The target was a bacterial cupin domain-containing protein, a member of a family built around a small β-barrel. Its site combined a histidine-rich pocket, hydrophobic strands beside it, and a rim of loops and short helices.

Target sequence: MEMETMKKILATALPLALMGVEPASAEGVAVSPNGSRAHAIGPAQNFTGHVLVEPLFAVHQNKRSIGGHVTFSPGARSAWHVHSTGQVLIVTDGVGWIQEDGGAKREIRAGDVVWTAAGVKHWHGATATTSMRHISITFPDDPAVPGGWMEHVIDEQYLN

Starting design, an 83-residue helical minibinder: SKRRKFAKEILEELKEFVKSFYRSSDFQYLPLEEFKEFFKDRGVDYRDILSDEVLEKLAEAFRESGKEFEELMEEILEALDEE

All structures and outcomes here were computed by prediction, and none was measured in an assay. Mutations always refer to the binder, and target residues are identified as such.

## Trial 1: Tyr22 and Leu50

With p.Tyr22Asn and p.Leu50Ile, predicted binding was weaker, so the starting sequence remained the working design. Tyr22, in helix 1, had hydrogen-bonded to target Gln45 and Asn46 and rested against target Trp149, while loop residue Leu50 only grazed the target. The variant could not be placed reliably. Losing the aromatic ring was a plausible cause, although the mutations were not separated.

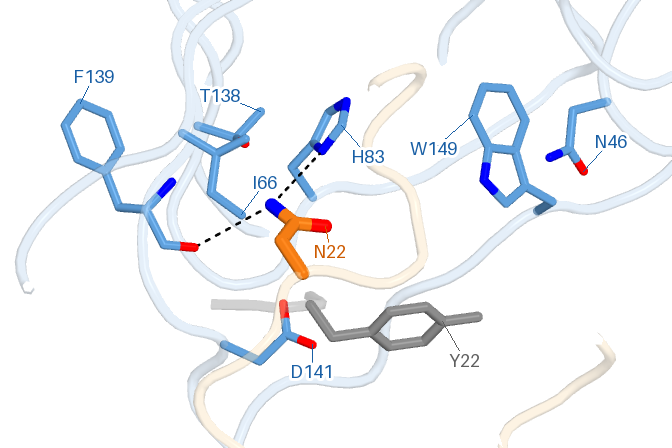
Position of p.Tyr22Asn, with the old side chain gray, the new one orange, and target residues including Asn46 and Trp149 blue. The close-ups each come from a single predicted structure, whose polar contacts are dashed; the text goes by what most predictions agree on, which may be fewer bonds.

## Trial 2: Asp41 and Gly66

Together, p.Asp41Glu and p.Gly66Tyr made predicted binding much stronger, and both entered the working design. In helix 2, the longer Glu41 kept the salt bridge to target Lys63. In helix 4, Gly66 had lacked a steady contact, whereas Tyr66 hydrogen-bonded through its backbone to target Gln45. The binder shifted, and its Arg23 gained a bond to the backbone of target Asp142. Either the acid's longer reach or a less flexible backbone might have improved the seating.

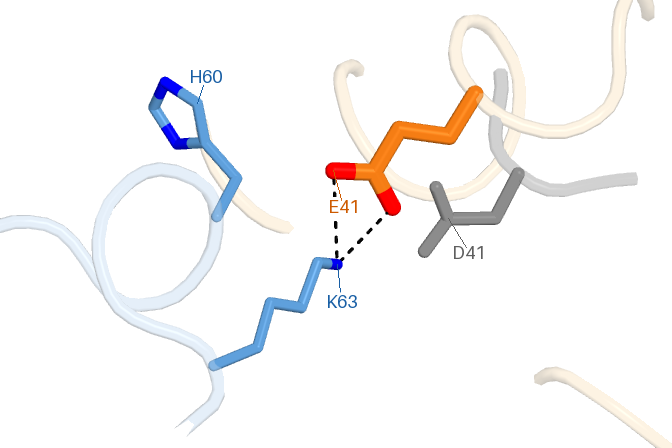
Close-up of p.Asp41Glu with target His60 and Lys63.

## Trial 3: Leu30 and Glu64

The pair p.Leu30Arg and p.Glu64Asp was expected to reduce affinity sharply and was dropped. Loop residue Leu30 had lain against target Val59, while Glu64 in helix 3 just brushed target Pro43. No dependable pose emerged, perhaps because a charged arginine suited that hydrophobic contact poorly.

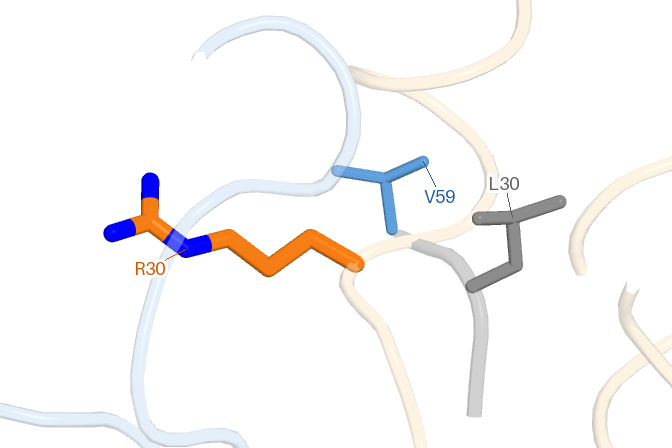
View of p.Leu30Arg near target Val59, with the variant overlaid on the earlier pose.

## Trial 4: Arg3

Predicted binding was essentially unchanged by p.Arg3Thr, which was not kept. Neither side chain at this helix 1 position touched the target consistently in the current pose.

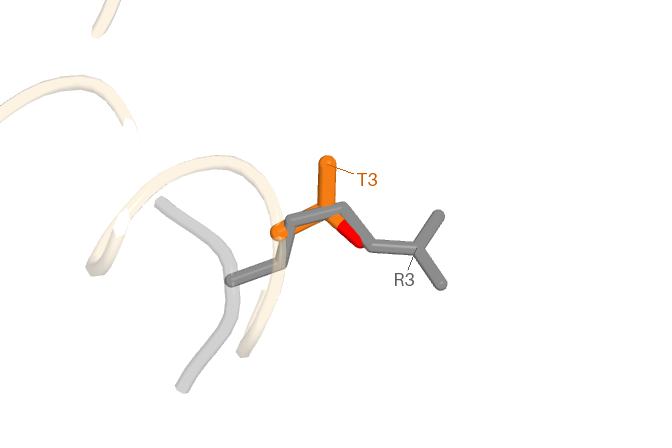
Close-up of p.Arg3Thr, with no target residue near enough to draw.

## Trial 5: Glu34 and Glu37

Combining p.Glu34Ala and p.Glu37Lys in helix 2 gave weaker predicted binding, and neither was retained. Glu34 had contacted target Ala58, Val59 and His60, hydrogen-bonding to the backbone of the latter two and to the histidine side chain. Ala34 merely touched target His60. Lys37 kept its predecessor's contact with that histidine and added a bond to its backbone, but the pose shifted and binder Asp26 lost its bond to target His81. Removing the carboxylate at position 34 may have cost more than the lysine supplied.

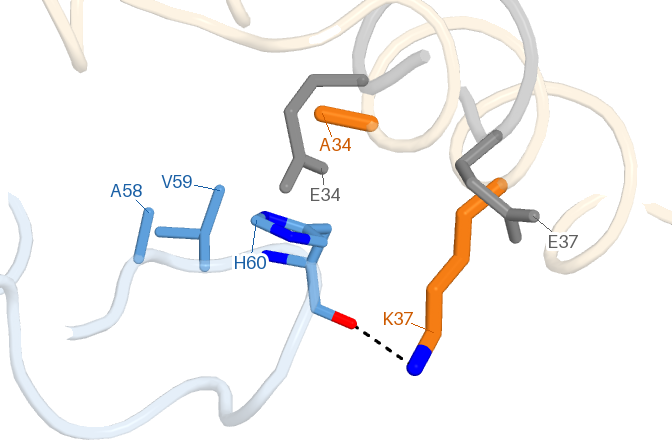
Close-up of p.Glu34Ala and p.Glu37Lys with target Ala58, Val59 and His60.

## Trial 6: Glu34

On its own, p.Glu34Asp left predicted affinity about the same, and the working design stood. The shorter acid preserved the hydrogen bonds to target Val59 and His60, suggesting that the carboxylate mattered more than its reach.

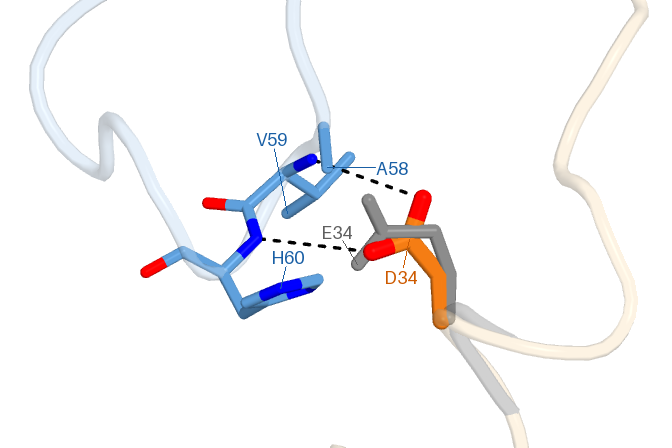
View of p.Glu34Asp beside target Ala58, Val59 and His60, with the old binder overlaid on the new pose.

## Trial 7: Glu37 and Tyr66

Predicted binding became far weaker with p.Glu37Pro and p.Tyr66Gln, so both were discarded. Glu37 had leaned on target His60, and the Tyr66 backbone had bonded to target Gln45. The variant's placement was uncertain. Proline lacks a backbone amide hydrogen and could have disrupted helix 2, though losing the tyrosine might also have contributed.

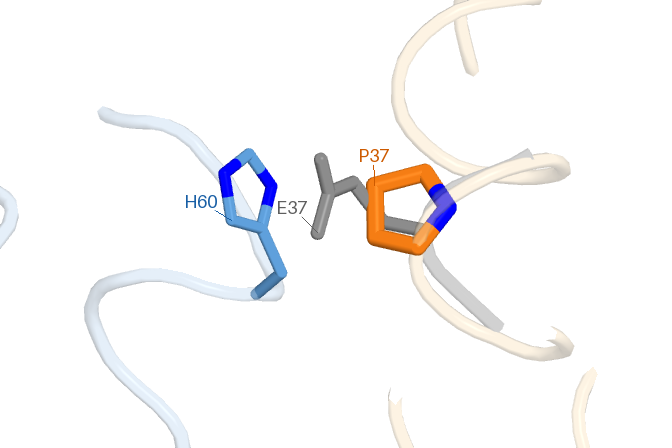
View of p.Glu37Pro near target His60, with the variant overlaid on the earlier pose.

## Trial 8: Ser24

The helix 1 mutation p.Ser24Glu had no clear effect on predicted binding and was left out. Like serine, glutamate bonded through its backbone to target His83 and Thr138. It added hydrogen bonds to target His83 and Ser84 but brought negative charge close to target Asp141, and binder Asp26 lost its bond to target His81. These gains and costs may have cancelled.

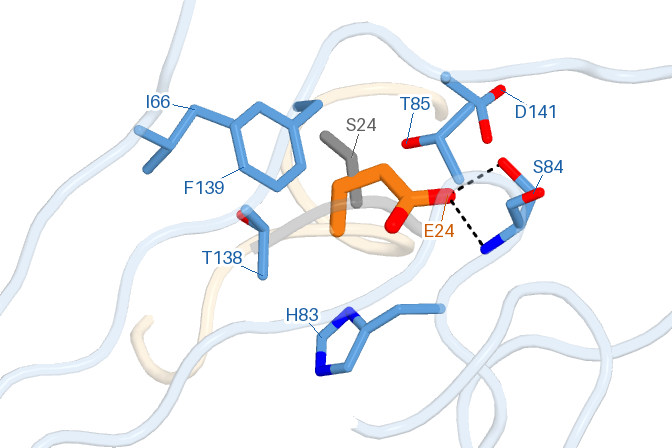
Close-up of p.Ser24Glu among target residues including His83, Ser84, Thr138 and Asp141.

## Trial 9: Ser24 and Glu34

Pairing p.Ser24Ala with p.Glu34Asp was expected to enhance affinity, and both joined the working design. Ala24 retained the backbone bonds to target His83 and Thr138, while Asp34 retained the bonds to target Val59 and His60. Because p.Glu34Asp alone had been neutral, the gain probably came from alanine or from the combination. The contacts did not explain it, but alanine's preference for helices might have steadied the end of helix 1.

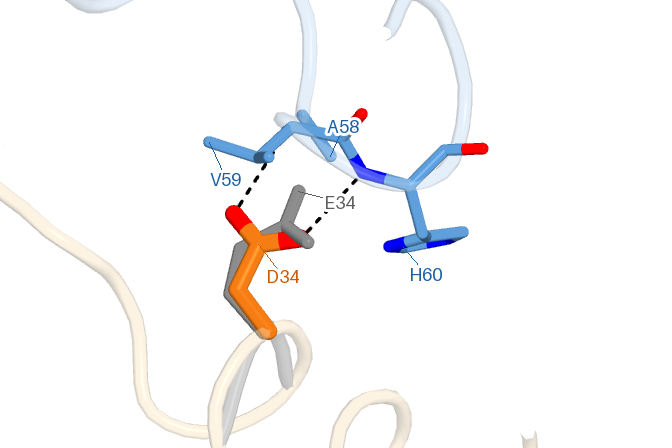
View of p.Glu34Asp with target Ala58, Val59 and His60, the old binder superimposed on the new pose.

## Trial 10: Phe27 and Glu64

Introducing p.Phe27Tyr and p.Glu64Phe weakened predicted binding, and neither was kept. Loop residue Phe27 had nestled against target Val53, Pro55, Ile66, Gly67 and Gly68. Tyr27 added a hydrogen bond to the backbone of target Gly67 but lost the proline contact as the binder shifted. Phe64, like the glutamate before it, hardly reached the target. A hydroxyl may have been unwelcome on the largely nonpolar patch, even with a bonding partner.

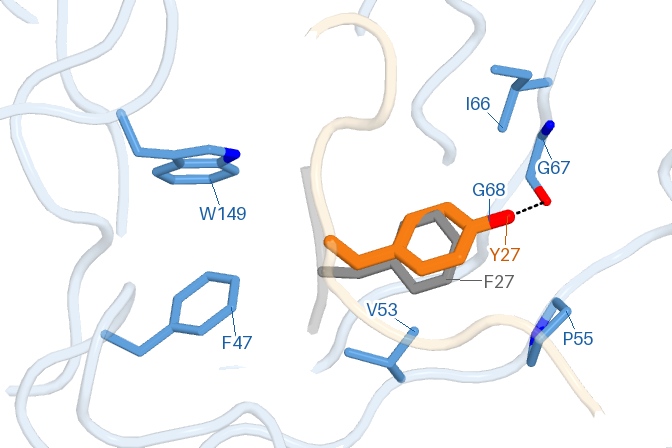
Close-up of p.Phe27Tyr with target residues including Val53, Pro55, Ile66 and Gly67.

## Trial 11: Ser25 and Gln28

The loop mutations p.Ser25Val and p.Gln28Ile were expected to reduce affinity greatly and were rejected. Ser25 had lightly touched target Ile66, His83, Thr138 and Trp149, and Gln28 had rested on target Pro43. No reliable complex was predicted. Both replacements were β-branched and could have distorted the loop carrying binder Asp26 and Phe27.

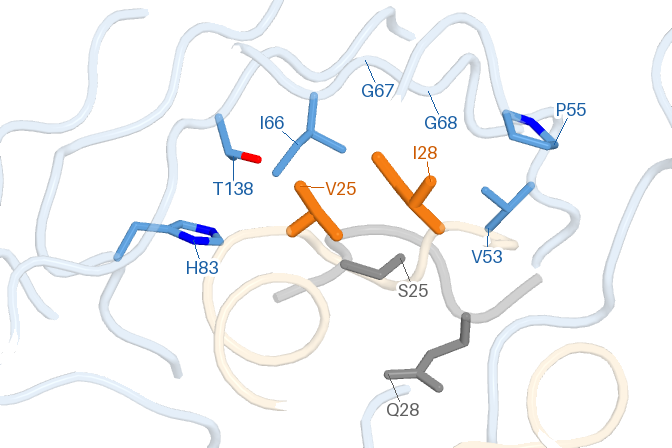
Close-up of p.Ser25Val and p.Gln28Ile with target residues including Ile66, His83 and Thr138.

## Trial 12: Tyr22 and Arg63

With p.Tyr22Ser and p.Arg63Met, predicted binding was much weaker, leaving the working design unchanged. Tyr22 had packed against target Trp149 and bonded to it through its own backbone, whereas Arg63 in helix 3 only skimmed target Pro43. As in trial 1, a small polar residue at position 22 accompanied an uncertain pose. This implicated the ring, although neither trial isolated it.

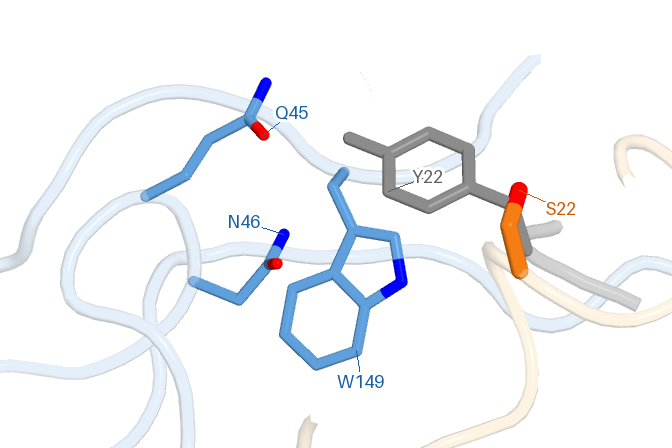
View of p.Tyr22Ser near target Gln45, Asn46 and Trp149, with the variant overlaid on the earlier pose.

## Trial 13: Phe27 and Gln28

Far weaker predicted binding followed p.Phe27Tyr and p.Gln28Glu, which were set aside. Tyr27 kept the phenylalanine's packing and bonded to the backbone of target Gly67, and Glu28 still touched target Pro43. Nearby, binder Asp26 lost packing against target His83 and Gln87 while gaining a hydrogen bond to the latter. These modest changes did not account for so large a drop. Burying a hydroxyl or adding another acid to the loop might have contributed.

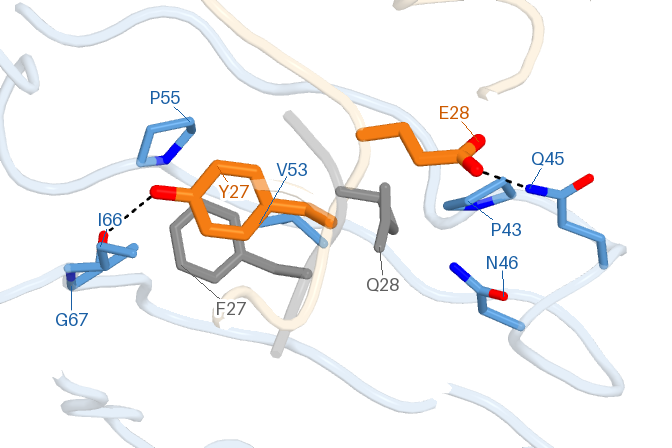
Close-up of p.Phe27Tyr and p.Gln28Glu with target residues including Pro43, Pro55 and Gly67.

## Trial 14: Arg42

The mutation p.Arg42Lys made no appreciable difference to predicted affinity and was not adopted. It conserved the positive charge at a helix 2 position where neither residue steadily engaged the target.

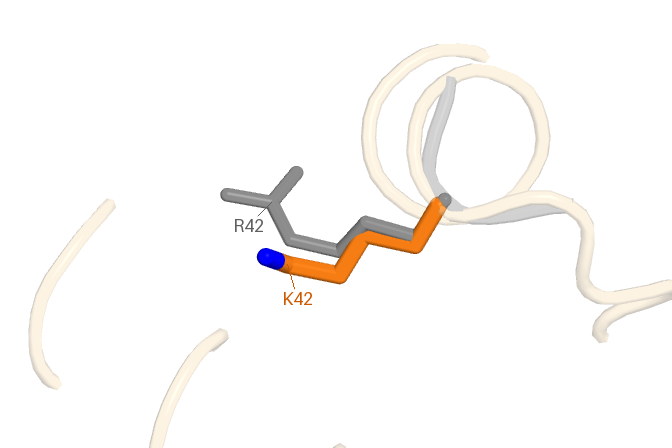
View of p.Arg42Lys, with the old binder overlaid on the new pose and no target residue near enough to draw.

## Trial 15: Ser65

Predicted binding was stronger with p.Ser65Gly, which was carried forward. In the loop before helix 4, Ser65 had pressed against target Gln45, whereas glycine only brushed it and target Pro43. Elsewhere, binder Gln28, Tyr29 and Pro31 gained contacts with target Trp149, Val53 and Pro55, respectively, although binder Asp26 and Asp34 lost their respective bonds to target Ser136 and the target His60 backbone. Glycine's small size and flexibility may have let the binding loop settle closer.

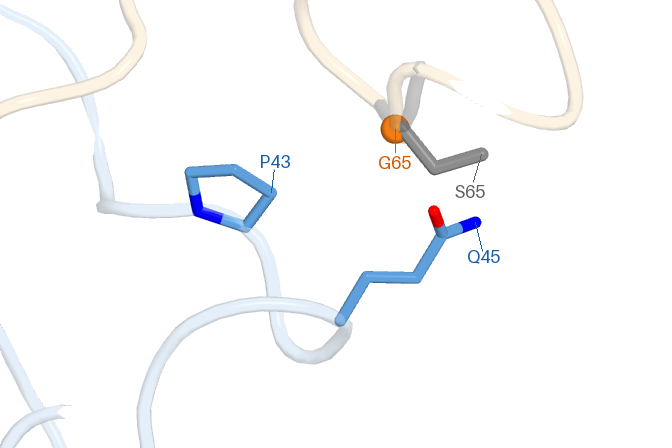
Close-up of p.Ser65Gly with target Pro43 and Gln45.

## The resulting design

The best design carried p.Ser24Ala, p.Glu34Asp, p.Asp41Glu, p.Ser65Gly and p.Gly66Tyr. Its interface was modelled with confidence, and its predicted binding was much stronger than at the start.

Final sequence: SKRRKFAKEILEELKEFVKSFYRASDFQYLPLEDFKEFFKERGVDYRDILSDEVLEKLAEAFREGYKEFEELMEEILEALDEE

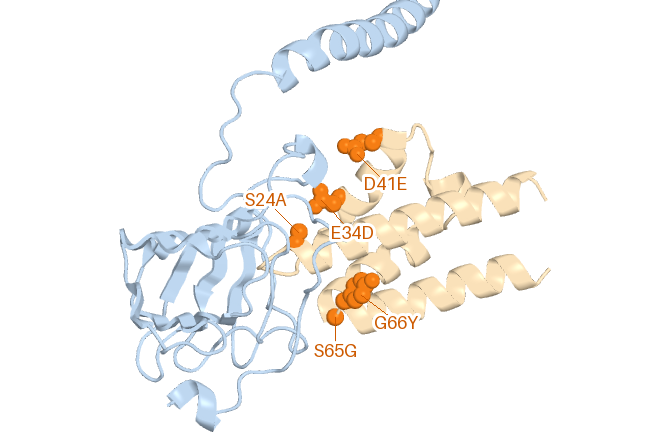
The final complex, with the target pale blue, the binder pale orange, and side chains that differ from the start as orange spheres.

The predictions favored a binder centered on the end of helix 1 and the following loop. Aromatic Tyr22 met target Trp149, Phe27 covered the hydrophobic strands, and small Ala24 bonded through its backbone. Arg23 paired with target Asp141, and Asp26 bonded to target His81, His83 and His124, though neither binder residue was varied. Around this core, the favored design placed acids at positions 34 and 41, facing target Val59 and Lys63, and glycine followed by tyrosine at 65 and 66, near target Gln45.

The predictions disfavored variants with small polar residues at 22, tyrosine at 27, β-branched residues at 25 and 28, arginine at 30, alanine at 34 or proline in helix 2. Each warning came from paired mutations and so remained tentative. Overall, they favored preserving the binding loop's chemistry while adjusting the residues that seated it.